Q: The target is a peptidyl-prolyl cis-trans isomerase: MTRAIMETSKGTINLDLFDQDAPKTVENFVKLSKDGFYDDLSFHRVIPNFMVQGGCPLGTGTGGPGYKIKCEINDNAHEAGSLSMAHAGKDTGGSQFFICHEAQPHLDGIHTVFGKTEDMDVVNQIAKGDKIVSVKIED

The starting nanobody is: EVQLVESGGGLVQPGGSLTLSCAASGFTFSTFRMAWYRQAPGKKRELVAYILRNGIAYYMKSVKGRFTISRDNAKNSVYLQMNSLRAEDTAVYYCAAVRSSKNIEYWGQGTLVTVSS

A model of the two together, with the target as the first chain:
Amino acid sequence: MTRAIMETSKGTINLDLFDQDAPKTVENFVKLSKDGFYDDLSFHRVIPNFMVQGGCPLGTGTGGPGYKIKCEINDNAHEAGSLSMAHAGKDTGGSQFFICHEAQPHLDGIHTVFGKTEDMDVVNQIAKGDKIVSVKIED
Amino acid sequence: EVQLVESGGGLVQPGGSLTLSCAASGFTFSTFRMAWYRQAPGKKRELVAYILRNGIAYYMKSVKGRFTISRDNAKNSVYLQMNSLRAEDTAVYYCAAVRSSKNIEYWGQGTLVTVSS
């Protein structure tokens, strides 16, 4: 199982990536991470009791890497710490992701869940404008 | 003072090529990610290509394989090589500098590219 170490302005978020359940989504996230695409990007949308969202190169929520990936819907539910792909409709995800504060069952079957963290103390401290310092990938 | 100055726009036939240049001054160019945006008449401004500090590039789907973004940190410049131009590529092209993920920090004034028979 591929792991990512996301350093944020509020601390470290360790992510287990679901490379068997969402292989193209994980491949994209790993590539962007290794390229430094996420470095210094912000969590531009934070909604209490819902999720923290980041990975927009513009910081506005409207940007991405210039391409889109298909959704890889799987049996992983949106739970506390679930890493999921943000999009503006089916097959429109690019670079933006969100991490759930708590269970969001209404998103199950709509967004690709491609990882999970147990570092909820850090996730819960993230506010709008906090930064992704880096994302390192462990094989 | 910060300046981003685009050049190289003009009128070109479909299938033709143009190279856009953006000369940057007034900031530490090598610490910025750079982008080209375009705005067609009556449309919203859209990302065309994005280049990281280390030179790795990303492209919108409609231009991938036709356009190449590059940067020269020694000349404080970013370029857009546009090949196999189509009528839908007609737009004002803007150079943009990005350091903070919150907003694009600096914009150029734009250069017009017209692709017409």
């Amino acid at each position: 199982m591929t792991r990512a170490i996301m350093e944020t302005s509020k601390g470290t978020i360790n992510l287990d990536l679901f490379d068997q359940d969402a292989p193209k989504t994980v491949e994209n996230f790993v590539k962007l991470s290794k390229d430094g695409f996420y470095d210094d990007l912000s969590f531009h949308r934070v909604i209490p009791n819902f999720m923290v969202q980041g990975g927009c190169p513009l910081g506005t929520g409207t940007g991405g890497p210039g391409y889109k990936i298909k959704c890889e819907i799987n049996d992983n539910a949106h739970e506390a710490g679930s890493l999921s792909m943000a999009h503006a409709g089916k097959d429109t995800g690019g670079s933006q992701f969100f991490i759930c504060h708590e269970a969001q069952p209404h998103l199950d079957g709509i967004h690709t869940v491609f990882g999970k963290t147990e570092d909820m103390d850090v996730v819960n401290q993230i506010a709008k404008g906090d930064k992704i310092v880096s994302v390192k990938i462990e094989d | 003072e910060v300046q981003l100055v685009e050049s190289g726009g003009g009128l070109v036939q479909p299938g033709g090529s143009l190279t856009l240049s953006c000369a940057a001054s007034g900031f530490t160019f090598s610490t910025f990610r750079m982008a080209w945006y375009r705005q067609a008449p009556g449309k919203k401004r859209e990302l065309v290509a994005y280049i990281l500090r280390n030179g790795i590039a990303y492209y919108m789907k409609s231009v991938k394989g036709r356009f190449t973004i590059s940067r020269d940190n020694a000349k404080n410049s970013v370029y857009l090589q546009m090949n196999s131009l189509r009528a839908e590529d007609t737009a004002v092209y803007y150079c943009a500098a990005v350091r903070s993920s919150k907003n694009i920090e600096y914009w150029g004034q734009g250069t017009l590219v017209t692709v017409s028979s």

Where do they meet?

A: Mostly on target loops around Phe37 and Leu58, beside helical Asp35 and a strand carrying Asp40 and Leu41. The nanobody's CDR2 loop covers target Asp35 and Phe37, while CDR1 and CDR3 reach the strand. Numbering is sequential along each chain, and residues are the binder's unless marked as the target's. All structures and binding effects here are computed, not measured, and may be mistaken.

Q: What does Asn54→Val do?

A: Predicted affinity is much lower. Asn54, in CDR2, hydrogen-bonds to the backbone of target Asp35. Valine's side chain cannot, which may explain why the variant has no reliable pose.

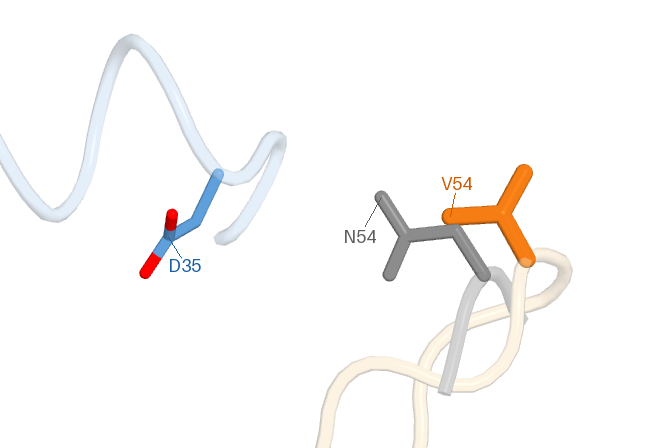
Asn54→Val beside target Asp35, with the old side chain gray, the new one orange and target residues blue. Here and below, any dashes link polar atoms that lie close in one sampled model; the discussion ignores those that don't recur across predictions.

Q: And Leu52→Trp + Tyr58→Glu?

A: The modelled interaction gets far weaker, and placement is uncertain. Both original CDR2 residues rest against target Phe37, and Tyr58 hydrogen-bonds to target Asp35. Tryptophan might crowd the site, or glutamate might repel that aspartate.

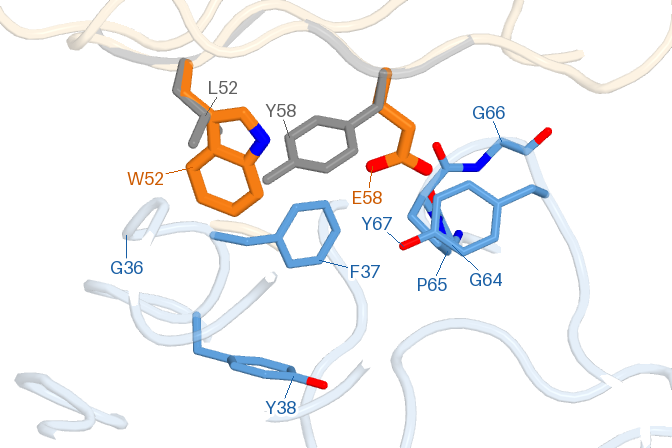
Leu52→Trp + Tyr58→Glu laid onto the earlier pose, near target Phe37 and Pro65.

Q: What about Glu105→Arg?

A: Predicted affinity is higher, making this variant the incumbent. In CDR3, Glu105 has no lasting contact, whereas arginine, a long hydrogen-bond donor, reaches the backbone of target Leu58. Elsewhere, Tyr50 gains a hydrogen bond to the backbone of target Gly64, while Arg53 loses its salt bridge to target Asp40.

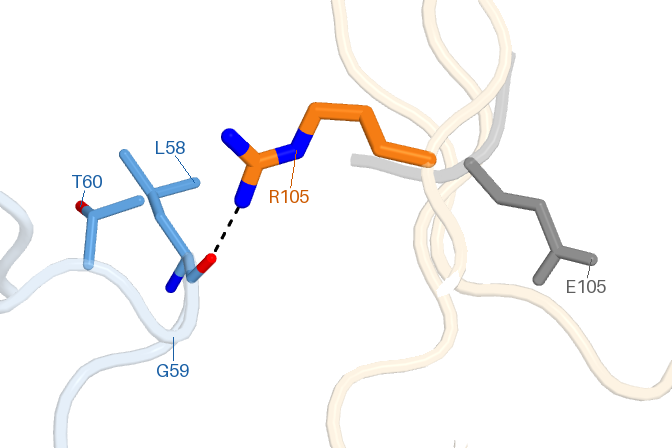
Glu105→Arg near target Leu58, Gly59 and Thr60.

Q: How does Arg33→Leu compare?

A: It weakens the modelled interaction. Arg33, in CDR1, hydrogen-bonds to the target backbone at Phe37 and Asp39 and leans on target Leu41. Leucine only grazes target Pro57, probably lacking both the reach and the donors required.

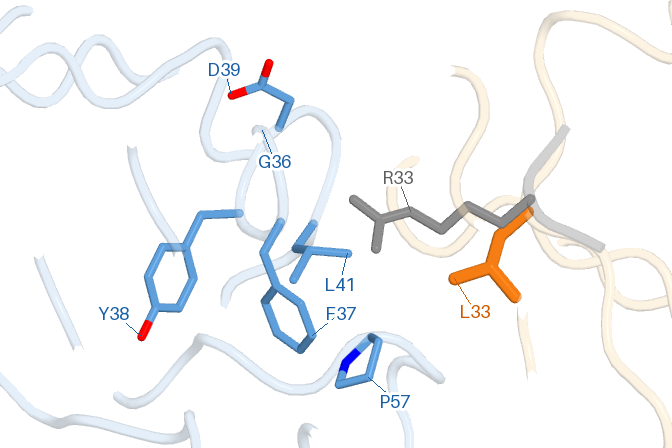
Arg33→Leu near target Phe37, Asp39, Leu41 and Pro57.

Q: And Arg33→Leu + Ser101→Asn?

A: Predicted affinity is far lower, with no dependable pose. Ser101, in CDR3, hydrogen-bonds to target Asp40 through both backbone and side chain. Since the pair fares worse than Arg33→Leu alone, the larger asparagine may disturb that fit.

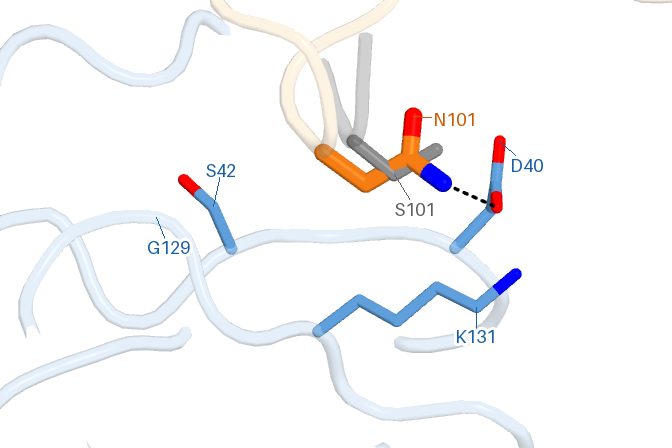
Ser101→Asn near target Asp40, Ser42 and Lys131.

Q: What happens with Arg33→Tyr + Ile56→His?

A: A much weaker modelled interaction results, and the variant cannot be placed reliably. It removes Arg33's hydrogen-bonding group and the CDR2 isoleucine that lies against target Asp35, so neither swap can take the blame alone.

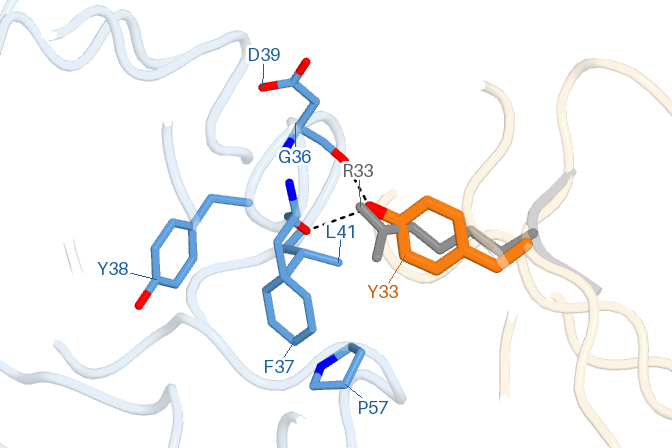
Arg33→Tyr near target Phe37, Asp39 and Leu41.

Q: What about Ser100→Val?

A: Predicted affinity is much higher, and this becomes the incumbent. The CDR3 position still touches target Leu41 and now hydrogen-bonds through its backbone to target Asp40. A small, branched hydrocarbon plausibly suits the neighbouring leucine better than a hydroxyl does.

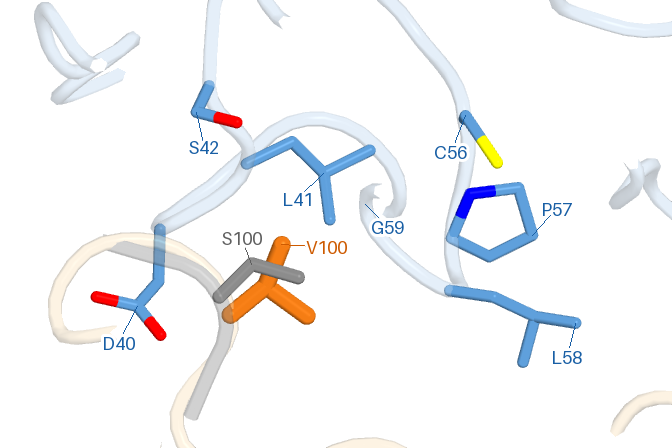
Ser100→Val near target Asp40, Leu41 and Leu58.

Q: And Ala57→Gly + Ile104→Leu?

A: The modelled interaction gets stronger, so both swaps carry forward. Neither position, in CDR2 and CDR3 respectively, touches the target steadily before or after, so any effect seems indirect. Arg33 and framework Leu47 now meet target Leu58, and Arg33 adds a hydrogen bond to the backbone of target Pro57, although Val100 loses its own hydrogen bond. Which swap helps is unresolved.

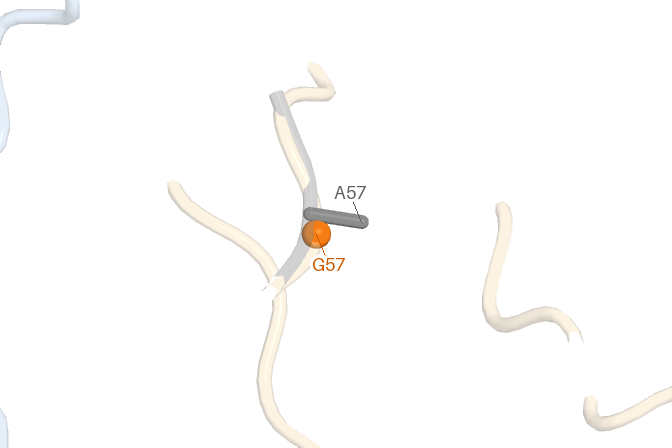
Ala57→Gly, with no target residue near enough to draw.

Q: What does Val100→Ser do in this setting?

A: It lowers predicted affinity sharply. Valine now nestles against target Leu41, Leu58 and Gly59. Serine trades that for a hydrogen bond to the backbone of target Asp40, apparently poor compensation for nonpolar packing.

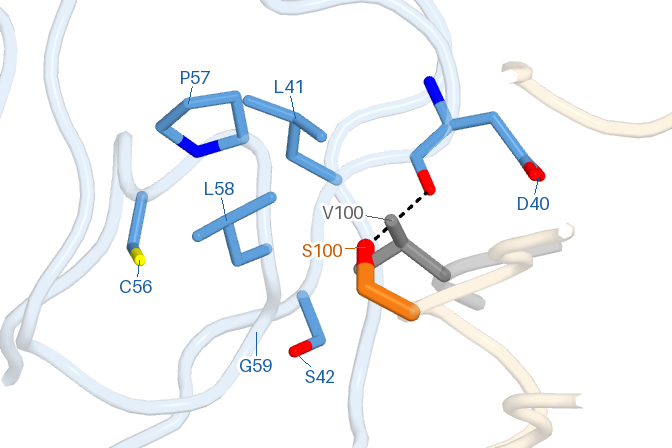
Val100→Ser near target Asp40, Leu41, Leu58 and Gly59.

Q: How about Lys102→Glu + Arg105→Gln?

A: The modelled interaction is weaker. CDR3 position 102 makes no stable contact either way, but Gln105 loses the hydrogen bond to the backbone of target Leu58. The recently gained Arg33 and Leu47 contacts also disappear.

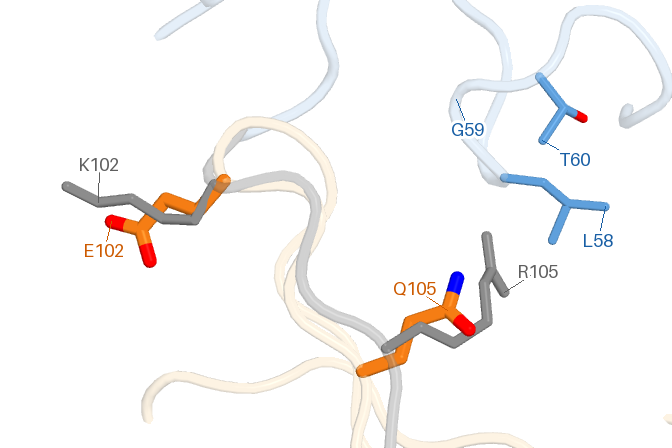
Lys102→Glu + Arg105→Gln, with target Leu58, Gly59 and Thr60.

Q: And Arg99→Asp?

A: Predicted affinity falls steeply. Arg99, in CDR3, forms a salt bridge with target Asp40, despite lying near the positive target Lys131. Aspartate engages neither and may be repelled by the acid. Ser101 also loses contacts with target Asp40, and a restored Arg53 salt bridge does not appear to compensate.

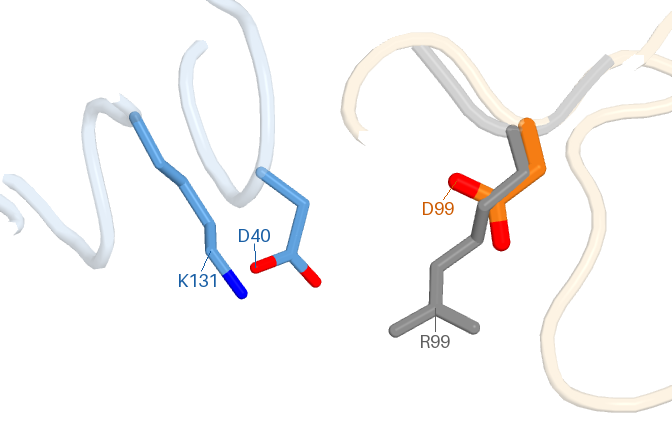
Arg99→Asp near target Asp40 and Lys131.

Q: What about Arg105→Gln alone?

A: It gives a weaker modelled interaction. The hydrogen bond to target Leu58 goes again, with the same Arg33 and Leu47 contacts. This swap is therefore costly even without Lys102→Glu, perhaps because glutamine is too short.

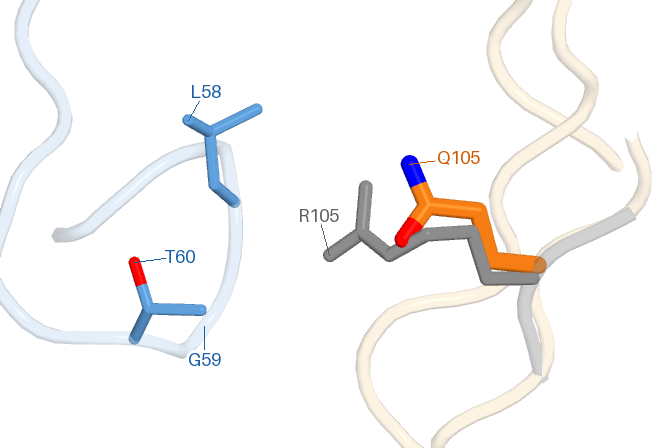
Arg105→Gln near target Leu58, Gly59 and Thr60.

Q: How does Tyr58→Trp + Ser101→Tyr fare?

A: Its predicted affinity is much lower. Tryptophan keeps contact with target Leu32, Phe37 and Pro65 and reaches target Tyr67, but loses the hydrogen bond to target Asp35. Tyr101 keeps the backbone pairing with target Asp40 but loses serine's side-chain bond. Extra bulk seems a poor substitute for well-placed hydroxyls, though either swap could dominate.

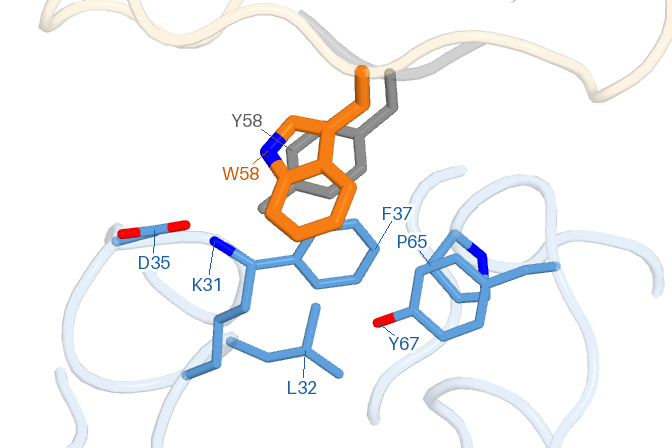
Tyr58→Trp near target Leu32, Asp35, Phe37, Pro65 and Tyr67.

Q: And Val100→Met?

A: The modelled interaction gets far weaker. Methionine touches all of valine's partners plus target Asp40, so its own contacts do not explain the drop. Its length may displace neighbours, since Arg33 and Leu47 lose target Leu58, and Arg33 loses its bond to target Pro57.

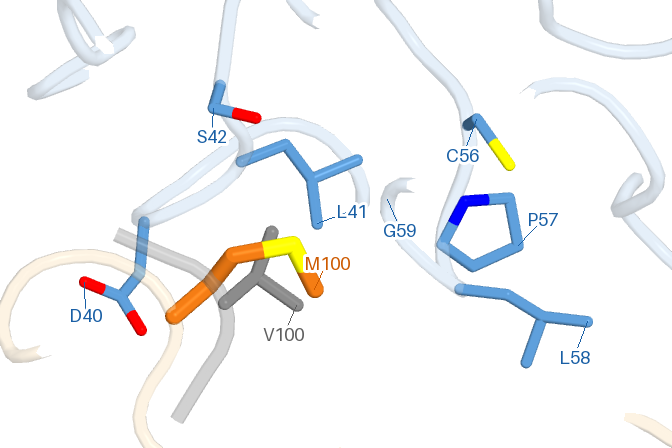
Val100→Met near target Asp40, Leu41, Pro57 and Leu58.

Q: What does Arg33→Ile do?

A: Predicted affinity ends up far lower. Arginine hydrogen-bonds to the target backbone at Phe37, Asp39 and Pro57 while lying against target Leu41 and Leu58. Isoleucine merely brushes the latter, suggesting again that hydrocarbon alone is insufficient here.

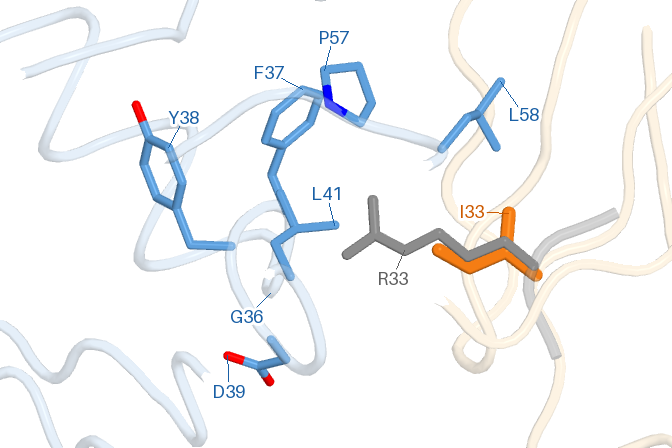
Arg33→Ile near target Phe37, Asp39, Pro57 and Leu58.

Q: And Arg53→Tyr?

A: The modelled interaction is essentially unchanged, so the incumbent stays. Arg53, in CDR2, only skims target Asp39 and Asp40. Tyrosine rests on target Asp39 and hydrogen-bonds to it, without evident benefit.

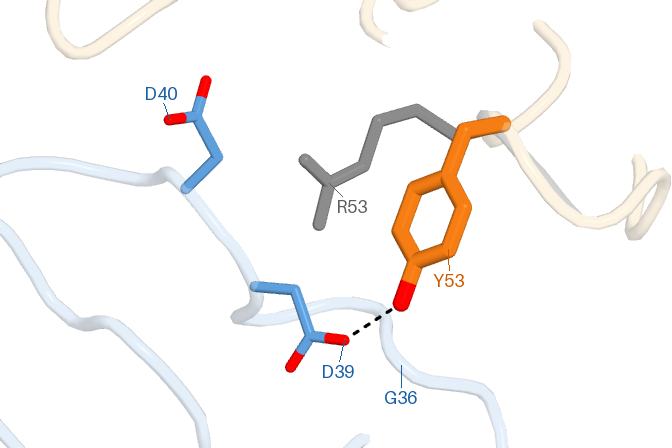
Arg53→Tyr near target Gly36, Asp39 and Asp40.

Q: Which variant ranks highest overall?

A: The one carrying Ala57→Gly + Ser100→Val + Ile104→Leu + Glu105→Arg, with a confidently modelled interface and much higher predicted affinity than the start: EVQLVESGGGLVQPGGSLTLSCAASGFTFSTFRMAWYRQAPGKKRELVAYILRNGIGYYMKSVKGRFTISRDNAKNSVYLQMNSLRAEDTAVYYCAAVRVSKNLRYWGQGTLVTVSS

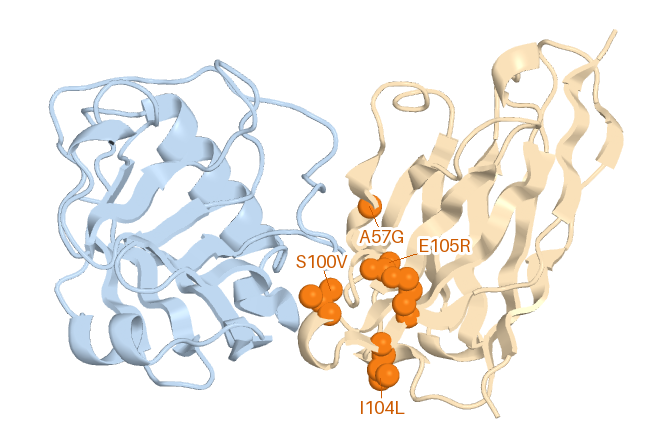
The whole final complex, with the target pale blue, the binder pale orange and side chains that differ from the start as orange spheres.

Q: What does this target want from a binder?

A: The predictions favor arginines at 33 and 105 to reach the target backbone, another at 99 to pair with target Asp40, and a compact, nonpolar valine at 100 against target Leu41 and Leu58. They also favor a hydrogen-bonding asparagine at 54.

Support for Leu52, Ile56 and Tyr58 around target Asp35 and Phe37, and for a small hydroxyl at 101, comes only from combined swaps. Gly57 and Leu104 are likewise favored as a pair, while position 53 accepts arginine or tyrosine.

The predictions argue against aliphatic replacements at 33, valine at 54, an acid at 99, serine or methionine at 100, and the shorter glutamate or glutamine at 105.